Editing a nanobody against a Maricaulis DUF3108 protein

The target was a DUF3108 domain-containing protein from Maricaulis sp.: MFSSLLSACAAFIWFSSAHAQEVDYLDRIDRERLASGEIHLGLFLNGQRDGSFHLGWQLDGDDIHAFDRSMLASQEIYETMDVRLAANDLSPRSADIRFHAGLDIFEFDVDFEPNSVSNTITTTRPRGEDSTQTLSAPLPDGTLARVTAFILPAIMHLEVGESMRFDWYALLSHGVAQITLSAVERVEIETPAGPFTTTRIELRGGAPENDIFVDTESGDIVRIDVLGQDMSFLKLADD

The binder began as this nanobody: DVQLVESGGGLVQPGGSLRLSCAASESILKFSLLAWYRQGPGEQRELVAVIFFGLFANYADSVKGRFTISRDNAKNMVYLLMSNLRPEDTAVYYCNRYGGEPWGQGTQVTVSS

The predicted pose of the binder on its target:
Amino acid sequence: MFSSLLSACAAFIWFSSAHAQEVDYLDRIDRERLASGEIHLGLFLNGQRDGSFHLGWQLDGDDIHAFDRSMLASQEIYETMDVRLAANDLSPRSADIRFHAGLDIFEFDVDFEPNSVSNTITTTRPRGEDSTQTLSAPLPDGTLARVTAFILPAIMHLEVGESMRFDWYALLSHGVAQITLSAVERVEIETPAGPFTTTRIELRGGAPENDIFVDTESGDIVRIDVLGQDMSFLKLADD
Amino acid sequence: DVQLVESGGGLVQPGGSLRLSCAASESILKFSLLAWYRQGPGEQRELVAVIFFGLFANYADSVKGRFTISRDNAKNMVYLLMSNLRPEDTAVYYCNRYGGEPWGQGTQVTVSS
Repeated sequence: MFSSLLSACAAFIWFSSAHAQEVDYLDRIDRERLASGEIHLGLFLNGQRDGSFHLGWQLDGDDIHAFDRSMLASQEIYETMDVRLAANDLSPRSADIRFHAGLDIFEFDVDFEPNSVSNTITTTRPRGEDSTQTLSAPLPDGTLARVTAFILPAIMHLEVGESMRFDWYALLSHGVAQITLSAVERVEIETPAGPFTTTRIELRGGAPENDIFVDTESGDIVRIDVLGQDMSFLKLADD
Repeated sequence: DVQLVESGGGLVQPGGSLRLSCAASESILKFSLLAWYRQGPGEQRELVAVIFFGLFANYADSVKGRFTISRDNAKNMVYLLMSNLRPEDTAVYYCNRYGGEPWGQGTQVTVSS
């Protein structure tokens, strides 16, 4: 009897807080920021500068063309990504990802249909033997590309207590993850570029999970943490 | 070339657990992406799990929450911990580099009542 009442009370409190704060991202897009933008951060692994993350996006007709160049130098990992999104709702149309891991090259040619995805994976190795595999899977309505989860915080003005949910396509596992972005606190942080007052946004449900820090003054992303690792992306001073 | 040898398969009842092992003939530190695949009767080989740099792992939707990939660089081992096994997990399991060729012999896992 008592444990049941306590559970009901806890559920009631949680329910009241949660339902008041979910937003529809389509109503919150800053269209000027969606027209073009970038996130350029240095990668720090175990406190040492080890690479970079550079994501840019640009309106191109009825599409957003998102492109990324990323590096994790100590592991000889280099990534380029070219993603096309519908400008109206950010639904994905295609993604071309090239991923170097030492001498191995992985290429992903991803085509999105309304409720399915096709991913052609090409692996190139030392000594020249290629392998190719095409995978297909159904997708829930409204499934987004992973890159969109990093664009949204930069083109929206989320207030603490607000959240949104969506699915994304998980490239390496060829599957779907249920994602939550939640603006959870205002926090002062230090970066190589100086101090910032930020909104901390929790990105949960996928892998890896992240905290994303948006400068309250500029609306720019100035820090991204990789949870479970001593790995962060930080805004750099002009070197 | 590194050789990767799978072991630890067997017959198990539904709901049971197994831990698969993959022994490398030399250091695995140079491989950022290591993976487990499986091929069921009459099926194509499919990715089960991939571990990136030891930082994070991704899983096929069918095994999320039940399987765990890990790597031990000091022992040159990759592991797959399988729990809450189901009949549809019956397959030959392979360890390899992501996107891998050549394939080893694999290890058979059979889940039946």

The site combined a hydrophobic surface (target I77, F99, F106, F108 and loop residue L172) with polar groups on strands (T123, S131, Q133), loops (R125, S173, Q229) and a helix (Q75). Numbering is sequential along each chain and follows no antibody scheme. All structures were modeled, and each binding outcome is a prediction drawn from them, not a measurement.

The first variant combined F53->R in CDR2 with G99->N, G100->A and E101->Q in CDR3. F53 had rested on target Q75, G100 had grazed target R125, and the backbones of G99 and E101 had hydrogen-bonded to target S131 and R125, respectively. What these edits did to predicted binding was strengthen it, and all were kept. N99 hydrogen-bonded to target I121, T123, S131 and Q133, and R53 to the backbone of target Q75, while A100 and Q101 made little or no contact. An amide can both donate and accept hydrogen bonds, which probably suited these strands, though the gain belongs to the whole set.

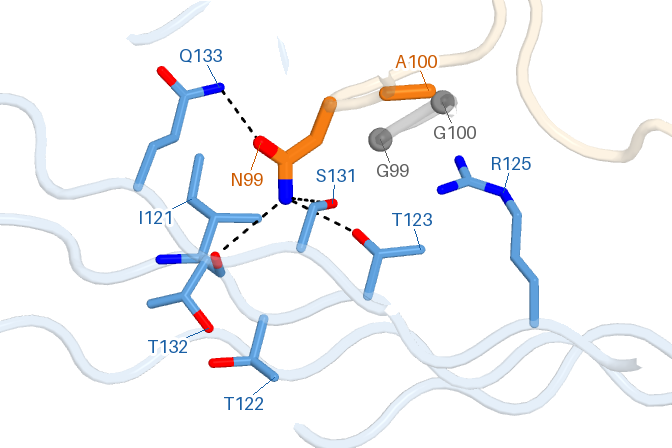
G99->N and G100->A near target I121, T123, S131 and Q133, with old side chains gray, new ones orange and target residues blue. These views use one predicted model apiece and draw its polar contacts as dashes; the text follows the consensus of the predictions, so the two can differ.

Next came L55->N and Y98->V. L55 had touched target Q229, while Y98 had lain against target F106, F108, I121 and L172 and hydrogen-bonded to the L172 backbone. The affinity prediction was a steep decline from the best design so far. The binder shifted, N55 had no lasting contact, and V98 kept only F106 among those hydrophobic partners. Valine was probably too short to span them.

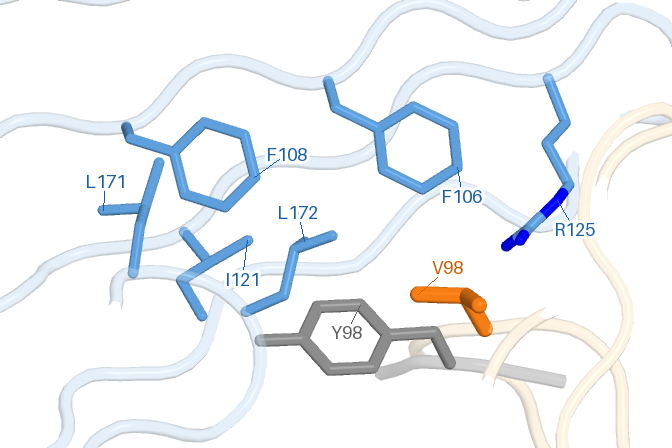
Y98->V near target F106, F108, I121 and L172.

Another variant paired R53->A with Y98->F, replacing side chains that had hydrogen-bonded to the target backbone at Q75 and L172. Against the best design so far, it lost on predicted affinity. A53 still touched Q75 and F98 kept the ring's hydrophobic partners, but both bonds vanished, suggesting that the arginine, the tyrosine hydroxyl or both had been useful.

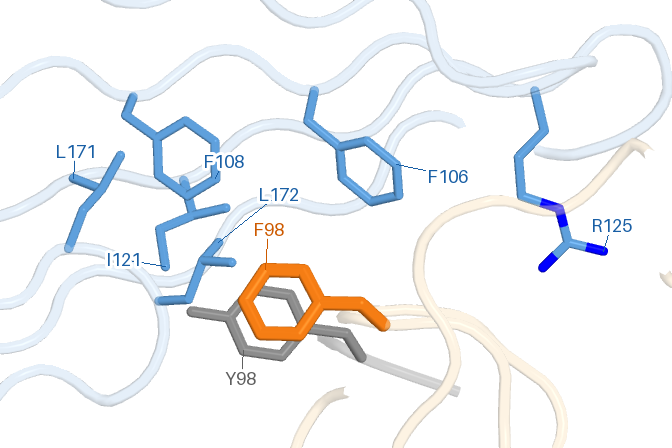
Y98->F beside target F106, F108 and L172.

S32->I in CDR1 came with R97->W in CDR3. S32 had brushed target A101 and D104, and R97 had leaned on target R125 despite their shared positive charge. With these edits applied, binding was expected to weaken sharply. The binder could not be placed reliably, so no contacts explain the result.

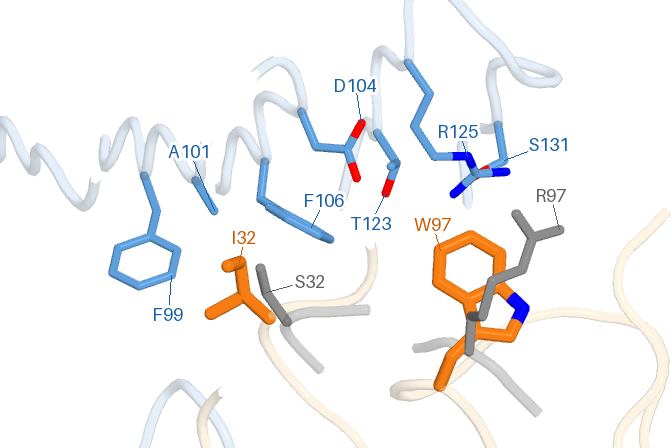
S32->I and R97->W near target A101, D104 and R125.

N58->E changed a single CDR2 residue that had rested on target L172. Its effect on predicted binding was to strengthen it, and it was carried forward. E58 touched target A170 as well as L172, and hydrogen-bonded to the backbones of target L172 and S173 and to the S173 side chain. The longer glutamate probably reached the loop's backbone NH groups and serine hydroxyl, natural partners for a carboxylate.

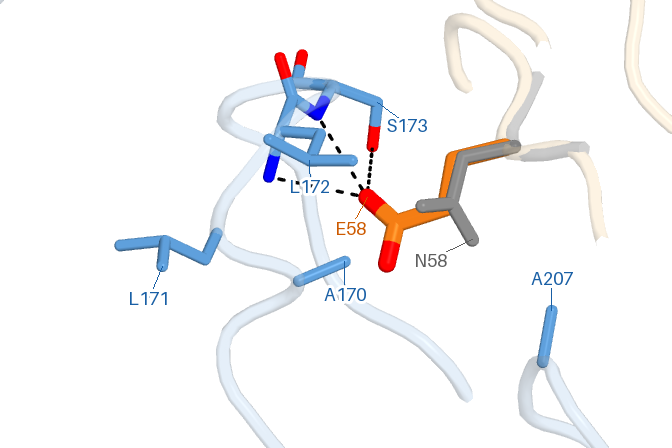
N58->E beside target A170, L172 and S173.

The next variant carried V50->R, F52->P, R53->T and Y98->L. On the target, V50 had touched L172, F52 had met I77 and F99, R53 had met Q75 and I77, and Y98 had covered F106, F108 and L172. Computed affinity fell far below that of the best design so far. No dependable binding arrangement emerged, so the cause is uncertain, though adding a charge and removing aromatic rings would plausibly suit a hydrophobic surface poorly.

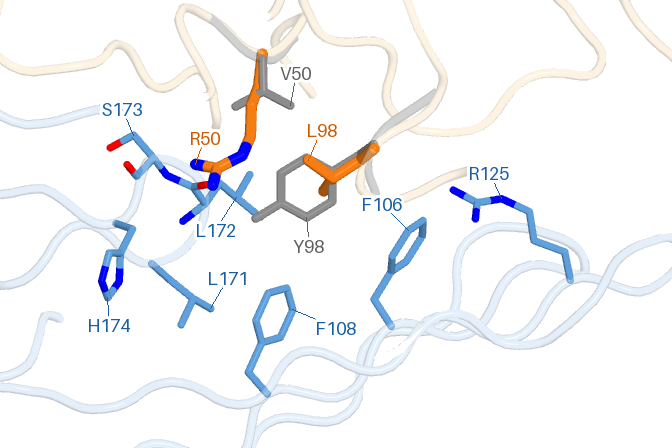
Y98->L and V50->R, overlaid on the earlier design's pose, near target F106, F108 and L172.

F52->V, L55->T, E58->G and Y59->T all fell in CDR2. F52 had touched target I77 and F99, L55 had met target Q229, E58 had gripped the target's L172 loop, and Y59 had skimmed S173 there. This variant trailed the best design so far in predicted affinity. V52 kept its partners, but the other new residues hardly reached the target. Losing the glutamate's hydrogen bonds was a likely contributor.

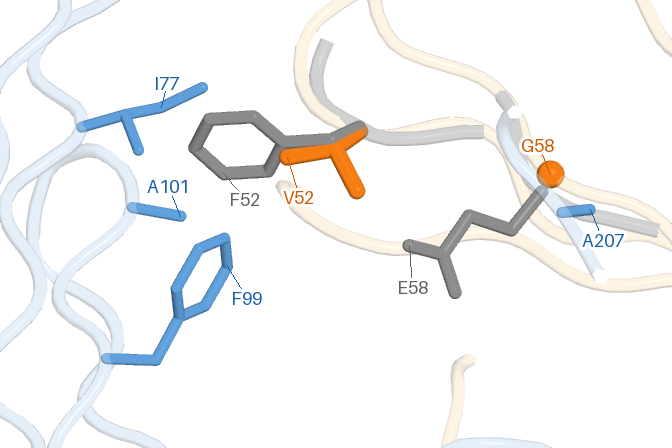
E58->G and F52->V near target I77, F99 and A207, with the old binder overlaid on the new pose.

Y59->R and N99->K replaced a residue at the fringe of target S173 and one bonded to target T123, S131 and Q133. With both in place, binding was predicted to be much weaker. R59 stayed peripheral, and K99 kept only a bond to Q133. Lysine's side chain cannot accept hydrogen bonds, so it probably could not reproduce the amide's network.

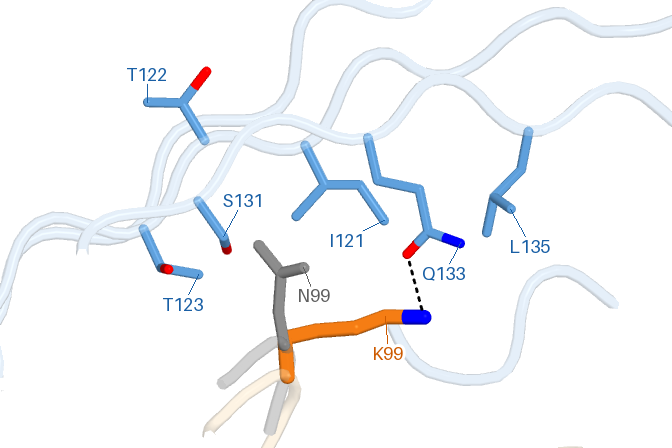
N99->K near target T123, S131 and Q133.

S32->V, F52->Y, E58->I and A100->W followed. S32 and A100 had grazed target A101 and R125, respectively, F52 had sat on target I77 and F99, and E58 had bonded to target L172 and S173. What the set did to modeled binding was weaken it greatly. V32 and W100 made closer contact and Y52 kept its partners, but I58 merely touched L172, which binder V50 and F56 no longer reached. Added hydrophobic contact apparently did not make up for a looser hold on that loop.

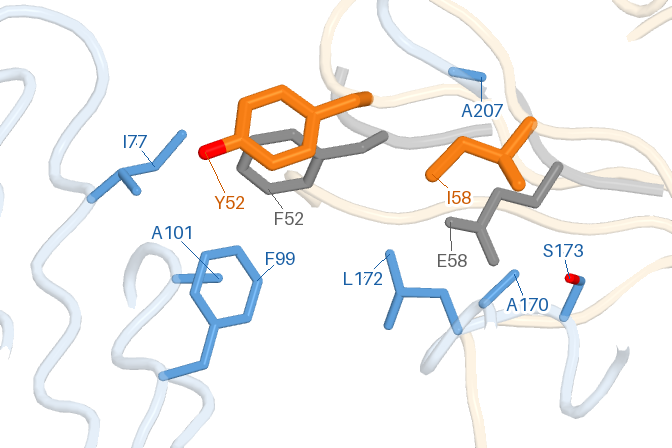
E58->I and F52->Y near target I77, F99, L172 and S173.

Y98->W and N99->H changed the CDR3 neighbors that had engaged the target's F106 and F108 patch and its polar strands. The affinity forecast was a decline from the best design so far. W98 preserved the tyrosine's contacts and added target I121. H99 kept its backbone bonds, but its side chain bonded only to target Q133. That thinner network may explain the drop, though a cost from tryptophan cannot be excluded.

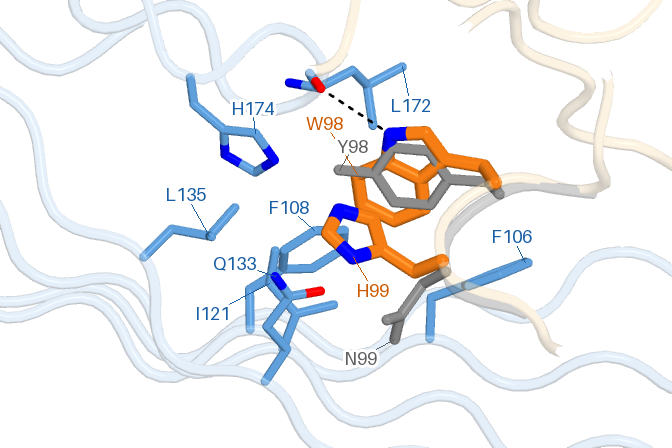
Y98->W and N99->H near target F106, F108, I121 and Q133.

F31->I in CDR1 came with L55->Y. F31 had made no lasting contact, and L55 had touched only target Q229. Against the best design so far, this variant won on predicted affinity, and both edits stayed. I31 also made no lasting contact, while Y55 lay against target L72, Q229 and M231 and hydrogen-bonded to target Q75. A ring with a polar tip suits such a mixed surface, making tyrosine the likelier contributor, although it was not tested alone.

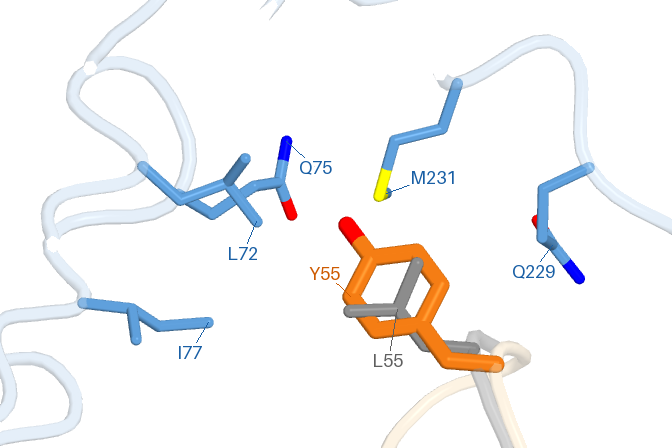
L55->Y among target L72, Q75, Q229 and M231.

F56->L and Y98->T replaced one ring lying on target L172, A207 and P208 and another on target F106, F108 and L172. Once they were applied, the hold on the target was expected to weaken greatly. L56 kept its partners, whereas T98 bonded to target R125 and left the hydrophobic patch, probably the larger loss.

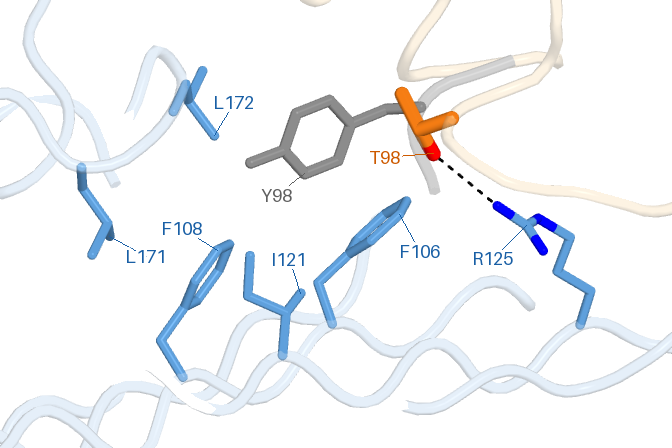
Y98->T near target F106, F108, R125 and L172.

R53->K, F56->R, A57->L and R97->V were tried together. R53 had bonded to target Q75, F56 had covered target L172, A207 and P208, A57 had brushed A207, and R97 had touched target R125. Their effect was to weaken predicted binding severely. K53 formed a salt bridge with target E76 and L57 reached L172, but R56 had no stable partner and V97 scarcely met R125. Arginine probably fitted the nonpolar surroundings of position 56 poorly.

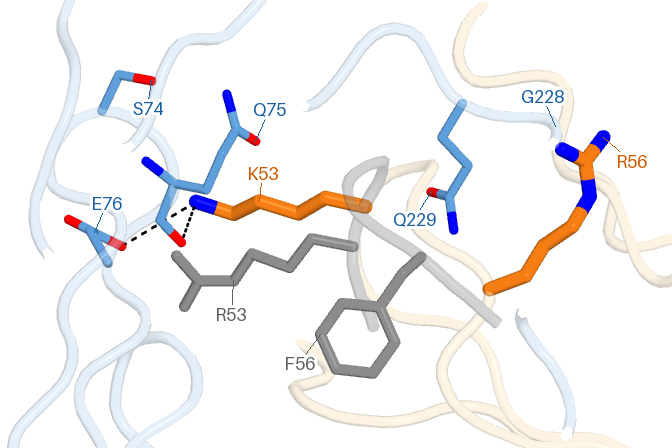
R53->K and F56->R near target Q75, E76 and Q229, with the old binder overlaid on the new pose.

F52->M and N99->G altered the ring on target I77 and F99 and the amide bonded to the target's polar strands. Predicted affinity declined from the best design so far. M52 kept only F99, and binder G99 just grazed target S131. Either loss could have contributed.

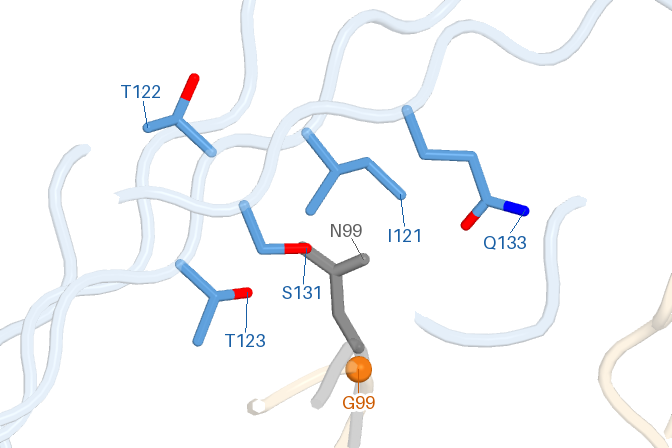
N99->G near target I121, T123, S131 and Q133.

The overall best design carried F31->I, F53->R, L55->Y, N58->E, G99->N, G100->A and E101->Q. Its interface was modeled with confidence, and it was predicted to bind far better than the start.

Its sequence was: DVQLVESGGGLVQPGGSLRLSCAASESILKISLLAWYRQGPGEQRELVAVIFRGYFAEYADSVKGRFTISRDNAKNMVYLLMSNLRPEDTAVYYCNRYNAQPWGQGTQVTVSS

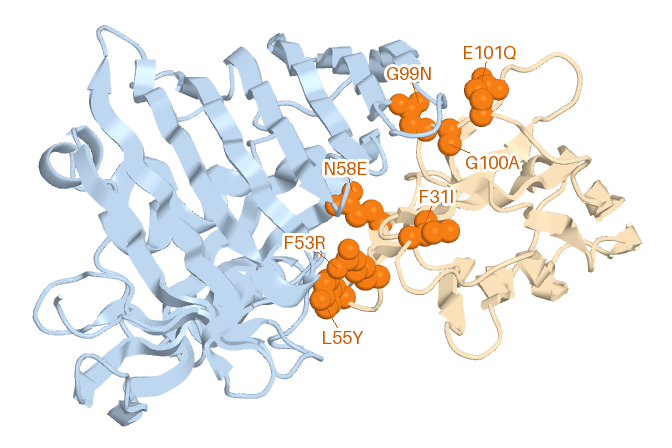
The final complex, with the target pale blue, the binder pale orange and side chains that differ from the start as orange spheres.

The predictions favor a binder that covers this target's hydrophobic surface and hydrogen-bonds around it. That means a large aromatic at binder position 98, with tyrosine the best supported, over target F106, F108 and L172. It also means nonpolar residues at binder 33, 50 and 56 around L172, and phenylalanine at 52 against target I77 and F99. For the polar contacts, they favor glutamate at binder 58 for the target's L172 and S173, the only edit tested alone, along with asparagine at 99 for the strands, arginine at 53 for target Q75, and tyrosine at 55 for target L72, Q75 and M231. With the caution that these changes came in groups, they argue against shrinking binder 98, placing positive charges at 50, 56 or 99, and giving up the hydrogen bonds at 58 and 99 for bulk elsewhere.